Antibody Fv variants against the RRM domain of yeast eIF3 subunit B

The starting design was an antibody Fv set against a patch of helices and loops on the RRM domain of eukaryotic translation initiation factor 3 subunit B from Saccharomyces cerevisiae. All structures and binding outcomes here were computed, and none was measured in an assay.

Target sequence: QYIVVNGAPVIPSAKVPVLKKALTSLFSKAGKVVNMEFPIDEATGKTKGFLFVECGSMNDAKKIIKSFHGKRLDLKHRLFLYTMKD

Starting design: VH: QVQLVQSGAEVKKPGSSVKVSCKASGGTFLSWTIHWVRQAPGQGLEWMGEIDLLVDEIDYNQRFKGRVTITADESTSTAYMELSSLRSEDTAVYYCARRPGLMGRLALDIWGQGTLVTVSS VL: DIVMTQTPLSLSVTPGQPASISCRSSQSLKEGDEDRYLHWYLQKPGQSPQLLIYEISNRASGVPDRFSGSGSGTDFTLKISRVEAEDVGVYYCMQQFELPFTFGQGTKLEIK

H: and L: mark the binder's heavy and light chains, and residues without a prefix belong to the target. Numbering runs sequentially along each chain.

In CDR-H2, H:L54 and H:V55 covered P9, I11, K15 and V18 between them. H:D56 and framework residue H:E74 formed salt bridges with K15, while H:E57 and H:D59 paired with K76. H:L102 in CDR-H3 lay against L19, A22 and L73. On the light chain, CDR-L1 met R72 and R78 with glutamates, and CDR-L3 rested on L75. Each variant was compared with the baseline, meaning the best design up to that point.

1. The first variant combined H:L102N with L:L99Y. The heavy-chain leucine had touched L19, A22 and L73, and the light-chain one, in CDR-L3, had touched L75. Predicted affinity stayed at the baseline level. The asparagine made no lasting contact, while the tyrosine reached both L75 and K76. A gain may have offset a loss, but the two were not separated, and neither was kept.

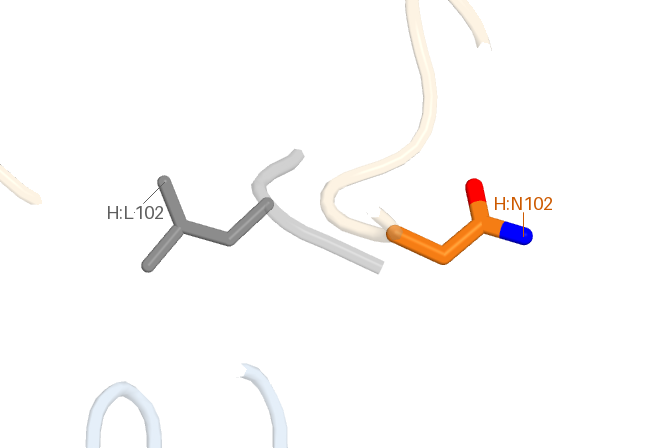
H:L102N with the old binder laid onto the new pose, the old side chain gray and the new one orange; target residues, blue in other close-ups, are too distant to appear. The close-ups each come from a single predicted structure, whose polar contacts are dashed; the text follows the consensus of the predictions, so the two can differ.

2. H:L54M replaced the CDR-H2 leucine lying against I11, K15 and V18. Incorporating it did not appreciably alter computed affinity, so the baseline stood. Methionine touched I11, V18 and L19, and elsewhere L:D33 paired with K71. A flexible hydrophobic side chain apparently served this patch about as well as leucine.

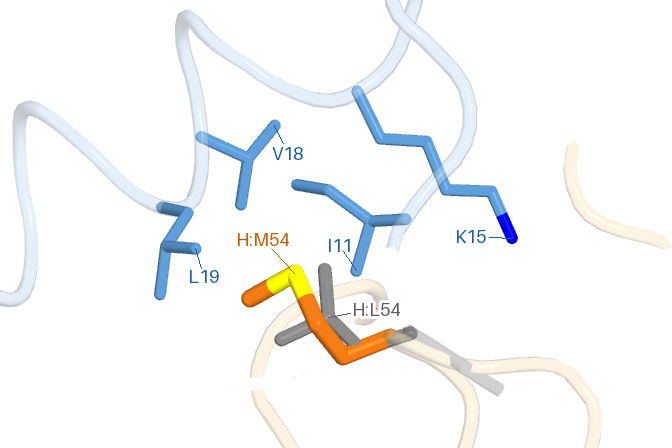
H:L54M beside I11, K15, V18 and L19.

3. H:L53I in CDR-H2 came with L:F101D in CDR-L3. H:L53 had hydrogen-bonded to K15 through its backbone, and L:F101 had leaned on L75. This variant was predicted to bind about as strongly as the baseline and was set aside. The backbone bond survived, as it needs no particular side chain. Aspartate only grazed L75, suggesting that the ring was dispensable.

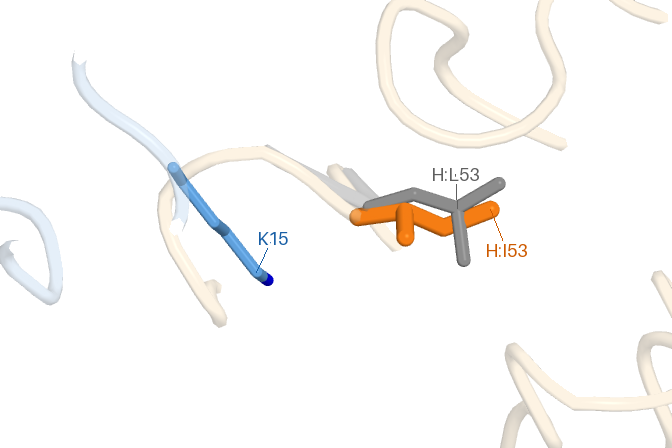
H:L53I beside K15.

4. H:R99N shortened a CDR-H3 arginine that only brushed D74. It yielded a binder modelled to grip the target about as firmly as the baseline, and arginine stayed. Asparagine had no stable partner, so the glancing contact had probably contributed little despite the opposite charges.

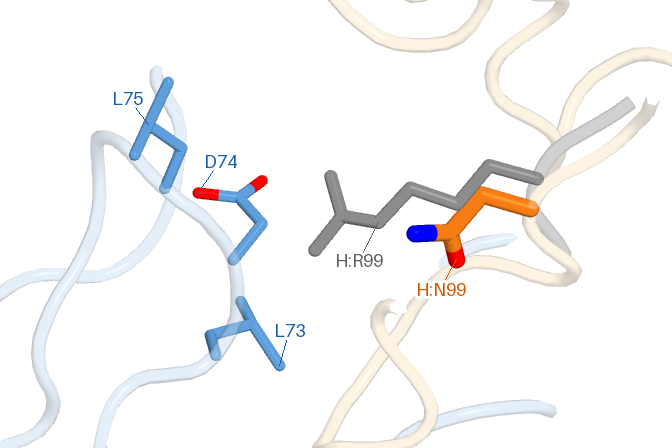
H:R99N near L73, D74 and L75.

5. L:Y37F and L:F97L altered a CDR-L1 tyrosine that lay against R72 and hydrogen-bonded to it, and a CDR-L3 phenylalanine at the fringe of R72 and L75. They did essentially nothing to predicted binding and were dropped. L:F37 still lay against R72, L:L97 remained peripheral, and H:L30 picked up V18. The lost hydroxyl bond seemed to matter little.

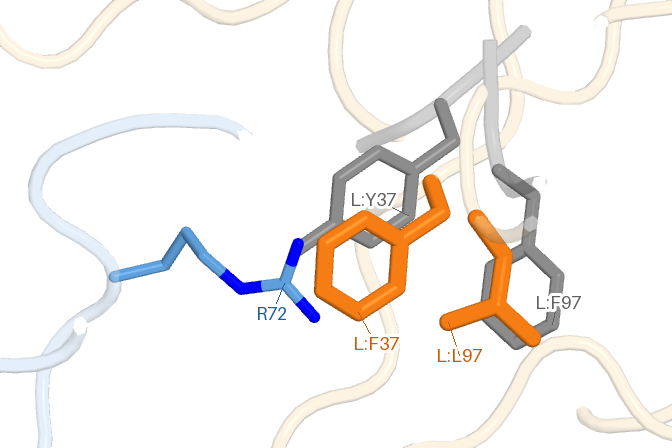
L:Y37F and L:F97L with R72.

6. L:L99D put a charge where leucine had rested on L75. Computed affinity remained about level, leaving the baseline in place. Aspartate held no contact, but H:R99 met L75 and H:L106 met D74 and L75, while H:L54 left V18 and H:V55 left P9. CDR-H3 may have compensated by covering L75.

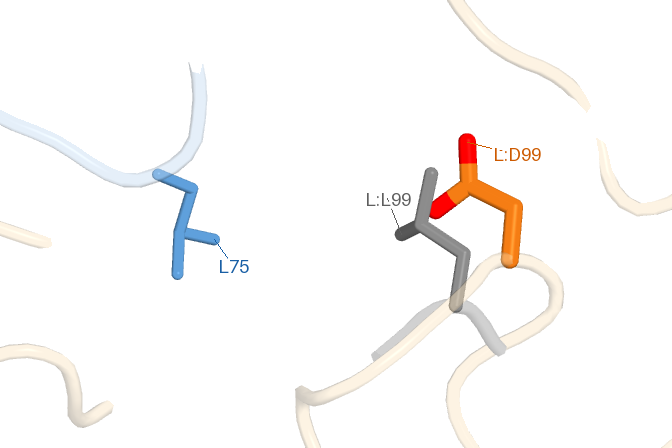
L:L99D with L75.

7. H:L53F was paired with H:R99N, changing the residue whose backbone bonded to K15 and the arginine that skimmed D74. Incorporating both left expected affinity about the same, and neither was carried forward. The backbone bond persisted, asparagine again found no partner, and H:L30 replaced H:L54 against V18. Position H:53 appeared to work mainly through its backbone.

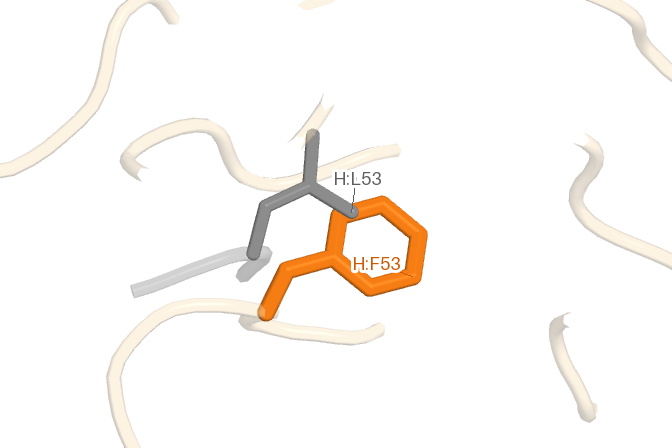
H:L53F, with no target residue near enough to show.

8. H:S31L enlarged a CDR-H1 serine that scarcely reached V18, and H:V55T added polarity where valine had covered P9 and I11. This variant was predicted to bind far more strongly and became the baseline. Leucine settled against V18 and A22, while threonine only skimmed P9, V10 and I11. H:L30 took over V18 from H:L54. Around R72, L:E34 gained a salt bridge, L:R36 brought a like charge close, and L:Y37 lost its packing. Better hydrophobic coverage of the helix is a plausible explanation, although neither change was tested alone.

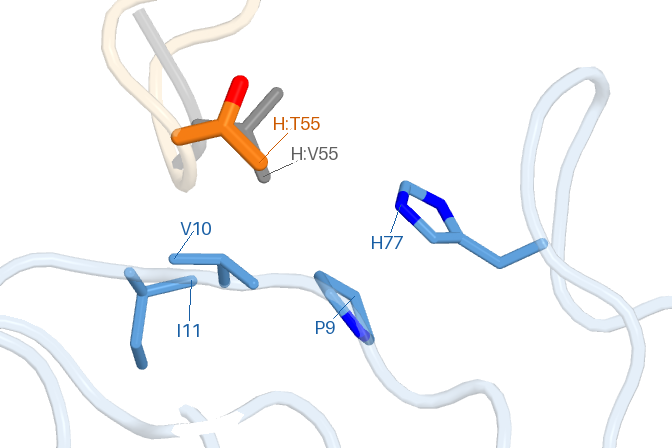
H:V55T with P9, V10, I11 and H77.

9. H:T55Y put a large ring in place of that threonine at the edge of P9, V10 and I11. The resulting binder was modelled to grip less firmly than the baseline, so threonine stayed. Tyrosine bonded to the G7 backbone and touched A8, P9, L73 and H77, and other gains included a hydrogen bond from H:E57 to H77. However, K15 lost its bond to H:L53 and its salt bridge to H:D56, and H:L54 left I11. The ring probably made room for itself by shifting CDR-H2 off more useful contacts.

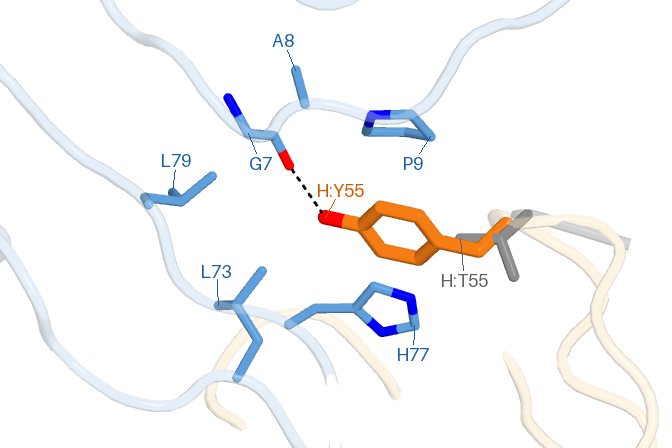
H:T55Y with G7, A8, P9, L73, H77 and L79, the old binder laid onto the new pose.

10. H:R99Y replaced the arginine, by now resting on L75, and L:E34G removed a CDR-L1 glutamate paired with R72 and R78. The effect on predicted binding was negligible, and neither was kept. Tyrosine lay against D74 and L75 and bonded to the L75 backbone, whereas glycine made no lasting contact. L:Y37 regained its packing with R72, and H:L102 left A22. The new contacts may have balanced the lost salt bridges.

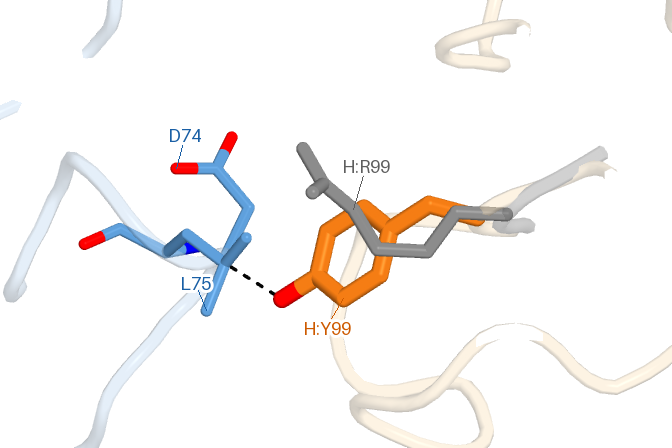
H:R99Y beside D74 and L75.

11. L:F101Y added a hydroxyl to the CDR-L3 ring that leaned on L75. Modelled affinity was essentially retained, and the baseline did not change. Tyrosine made only slight contact with L75. As with aspartate earlier, close packing from this position seemed optional.

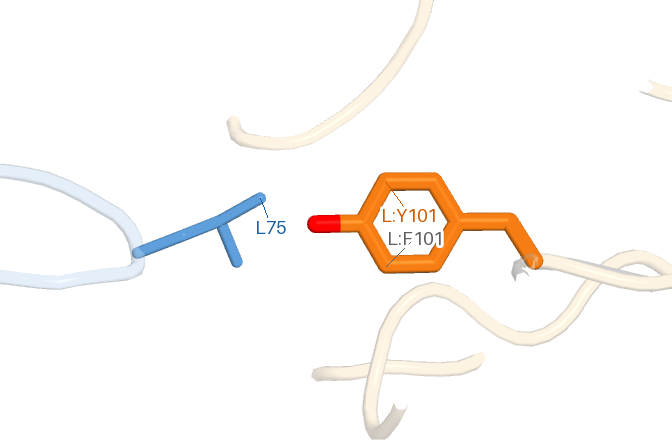
L:F101Y with L75.

12. L:R36D reversed the charge of the CDR-L1 arginine sitting near R72. Incorporating it made no real difference to predicted affinity, so it was not adopted. Aspartate formed a salt bridge with R72 and L:Y37 closed against that residue, but L:E31 lost its own bridge to it. R72 seemingly just exchanged acidic partners.

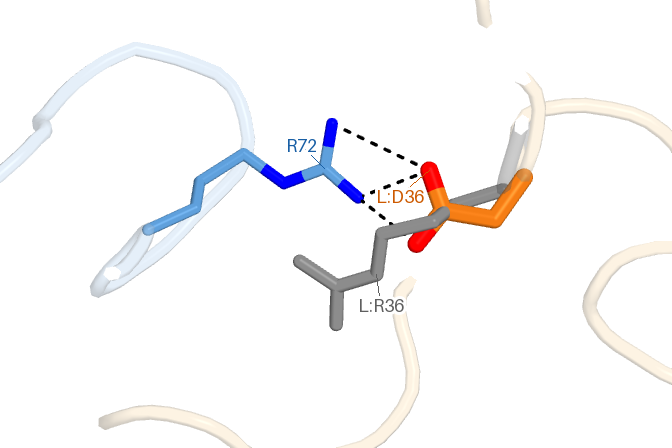
L:R36D with R72.

13. L:Q96N shortened a CDR-L3 glutamine that had only brushed L75. This variant was computed to bind more strongly and became the baseline. Asparagine fitted against L75, H:L106 gained contact with R72, and H:L102 lost L19. The shorter amide may have let the target loop carrying R72 and L75 seat more closely.

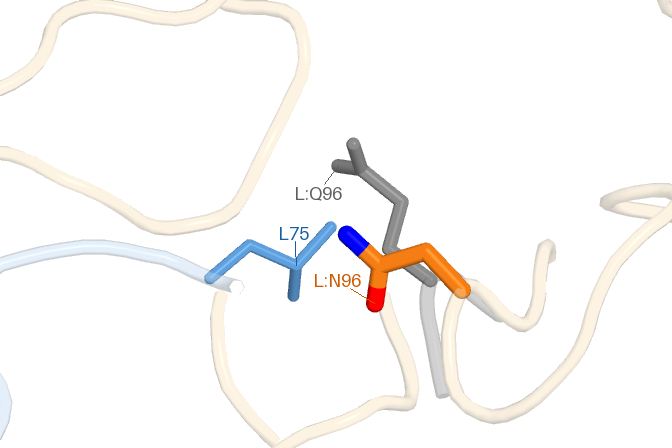
L:Q96N with L75.

14. L:Y37W enlarged the tyrosine, which at this stage bonded to R72 and touched L75. It gave a binder expected to hold on about as firmly as the baseline, and tyrosine stayed. Tryptophan lay against R72 without the hydrogen bond or the L75 contact, and H:L54 left P9. Together with the phenylalanine variant, this suggested that various aromatic rings could serve here.

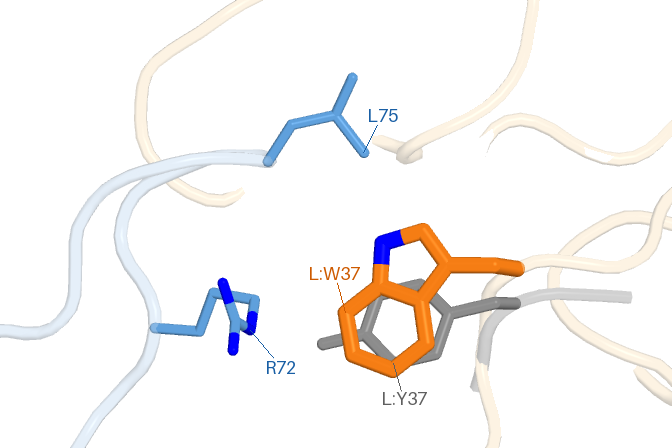
L:Y37W with R72 and L75.

15. H:E50D shortened a CDR-H2 glutamate at the margin of K76. With it, H:L102M replaced the leucine that touched A22 and L73 and shared a backbone hydrogen bond with L73. The pair improved predicted binding and was carried forward. Methionine kept those contacts and added L19 and L23. H:D50 had no stable partner, and H:D52 came near the like-charged D74. The longer, flexible methionine probably filled the space between helix and loop better, though its share cannot be separated from that of H:E50D.

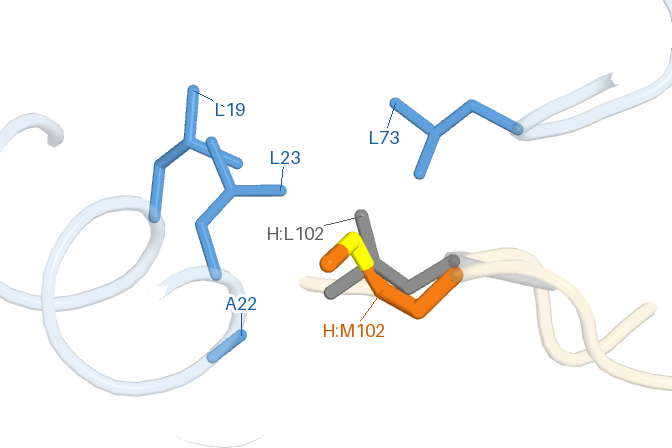
H:L102M among L19, A22, L23 and L73.

16. H:L54F put a ring where leucine now touched P9, I11 and L19. Predicted affinity fell far below the baseline, and leucine was kept. Phenylalanine contacted I11, K15, V18 and L19 and bonded to K15 through its backbone. Elsewhere, H:L31 lost A22, H:M102 lost L23, and K76 switched from H:E57 to H:D50, while CDR-L1 gained contacts with R72 and R78. Since methionine had been tolerated on an earlier baseline, the rigid bulk of the ring likely disturbed neighbouring packing on the helix.

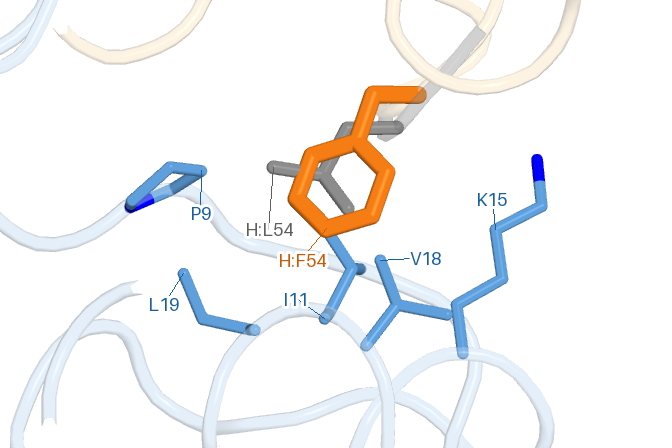
H:L54F among P9, I11, K15, V18 and L19.

The best design overall was variant 15, carrying H:S31L, H:E50D, H:V55T, H:L102M and L:Q96N. It was predicted to bind far better than the starting design, and its interface was modelled with confidence.

Final design: VH: QVQLVQSGAEVKKPGSSVKVSCKASGGTFLLWTIHWVRQAPGQGLEWMGDIDLLTDEIDYNQRFKGRVTITADESTSTAYMELSSLRSEDTAVYYCARRPGMMGRLALDIWGQGTLVTVSS VL: DIVMTQTPLSLSVTPGQPASISCRSSQSLKEGDEDRYLHWYLQKPGQSPQLLIYEISNRASGVPDRFSGSGSGTDFTLKISRVEAEDVGVYYCMQNFELPFTFGQGTKLEIK

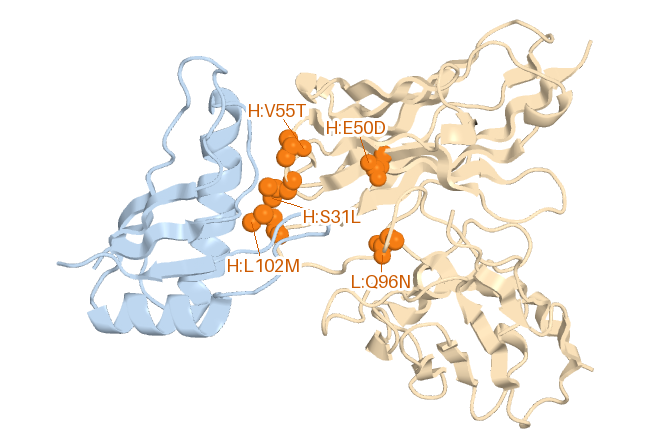
The whole final complex, with the target pale blue, the binder pale orange and the side chains that differ from the start as orange spheres.

For this target, the predictions favored aliphatic coverage of the helix bearing V18, L19, A22 and L23, supplied by leucines at H:30, H:31 and H:54 and methionine at H:102. H:M103 extended that surface to L26, F68 and the loop from K71 to L73, and both methionines made backbone bonds with L73. The gains involving H:31 and H:102 came together with threonine at H:55 and aspartate at H:50, respectively, so the support is for those pairs. The only change to improve predicted binding alone was the compact asparagine at L:96, beside L75.

Around this core, the best model placed acidic side chains against the target's basic ones: H:D56 and H:E74 at K15, H:E57 and H:D59 at K76, and CDR-L1 glutamates at R72 and R78. Positions H:53, H:99, L:37, L:99 and L:101 accepted several side chains with little predicted effect. The predictions disfavored bulky aromatic rings at H:54 and H:55, where new local contacts came with losses elsewhere in the interface.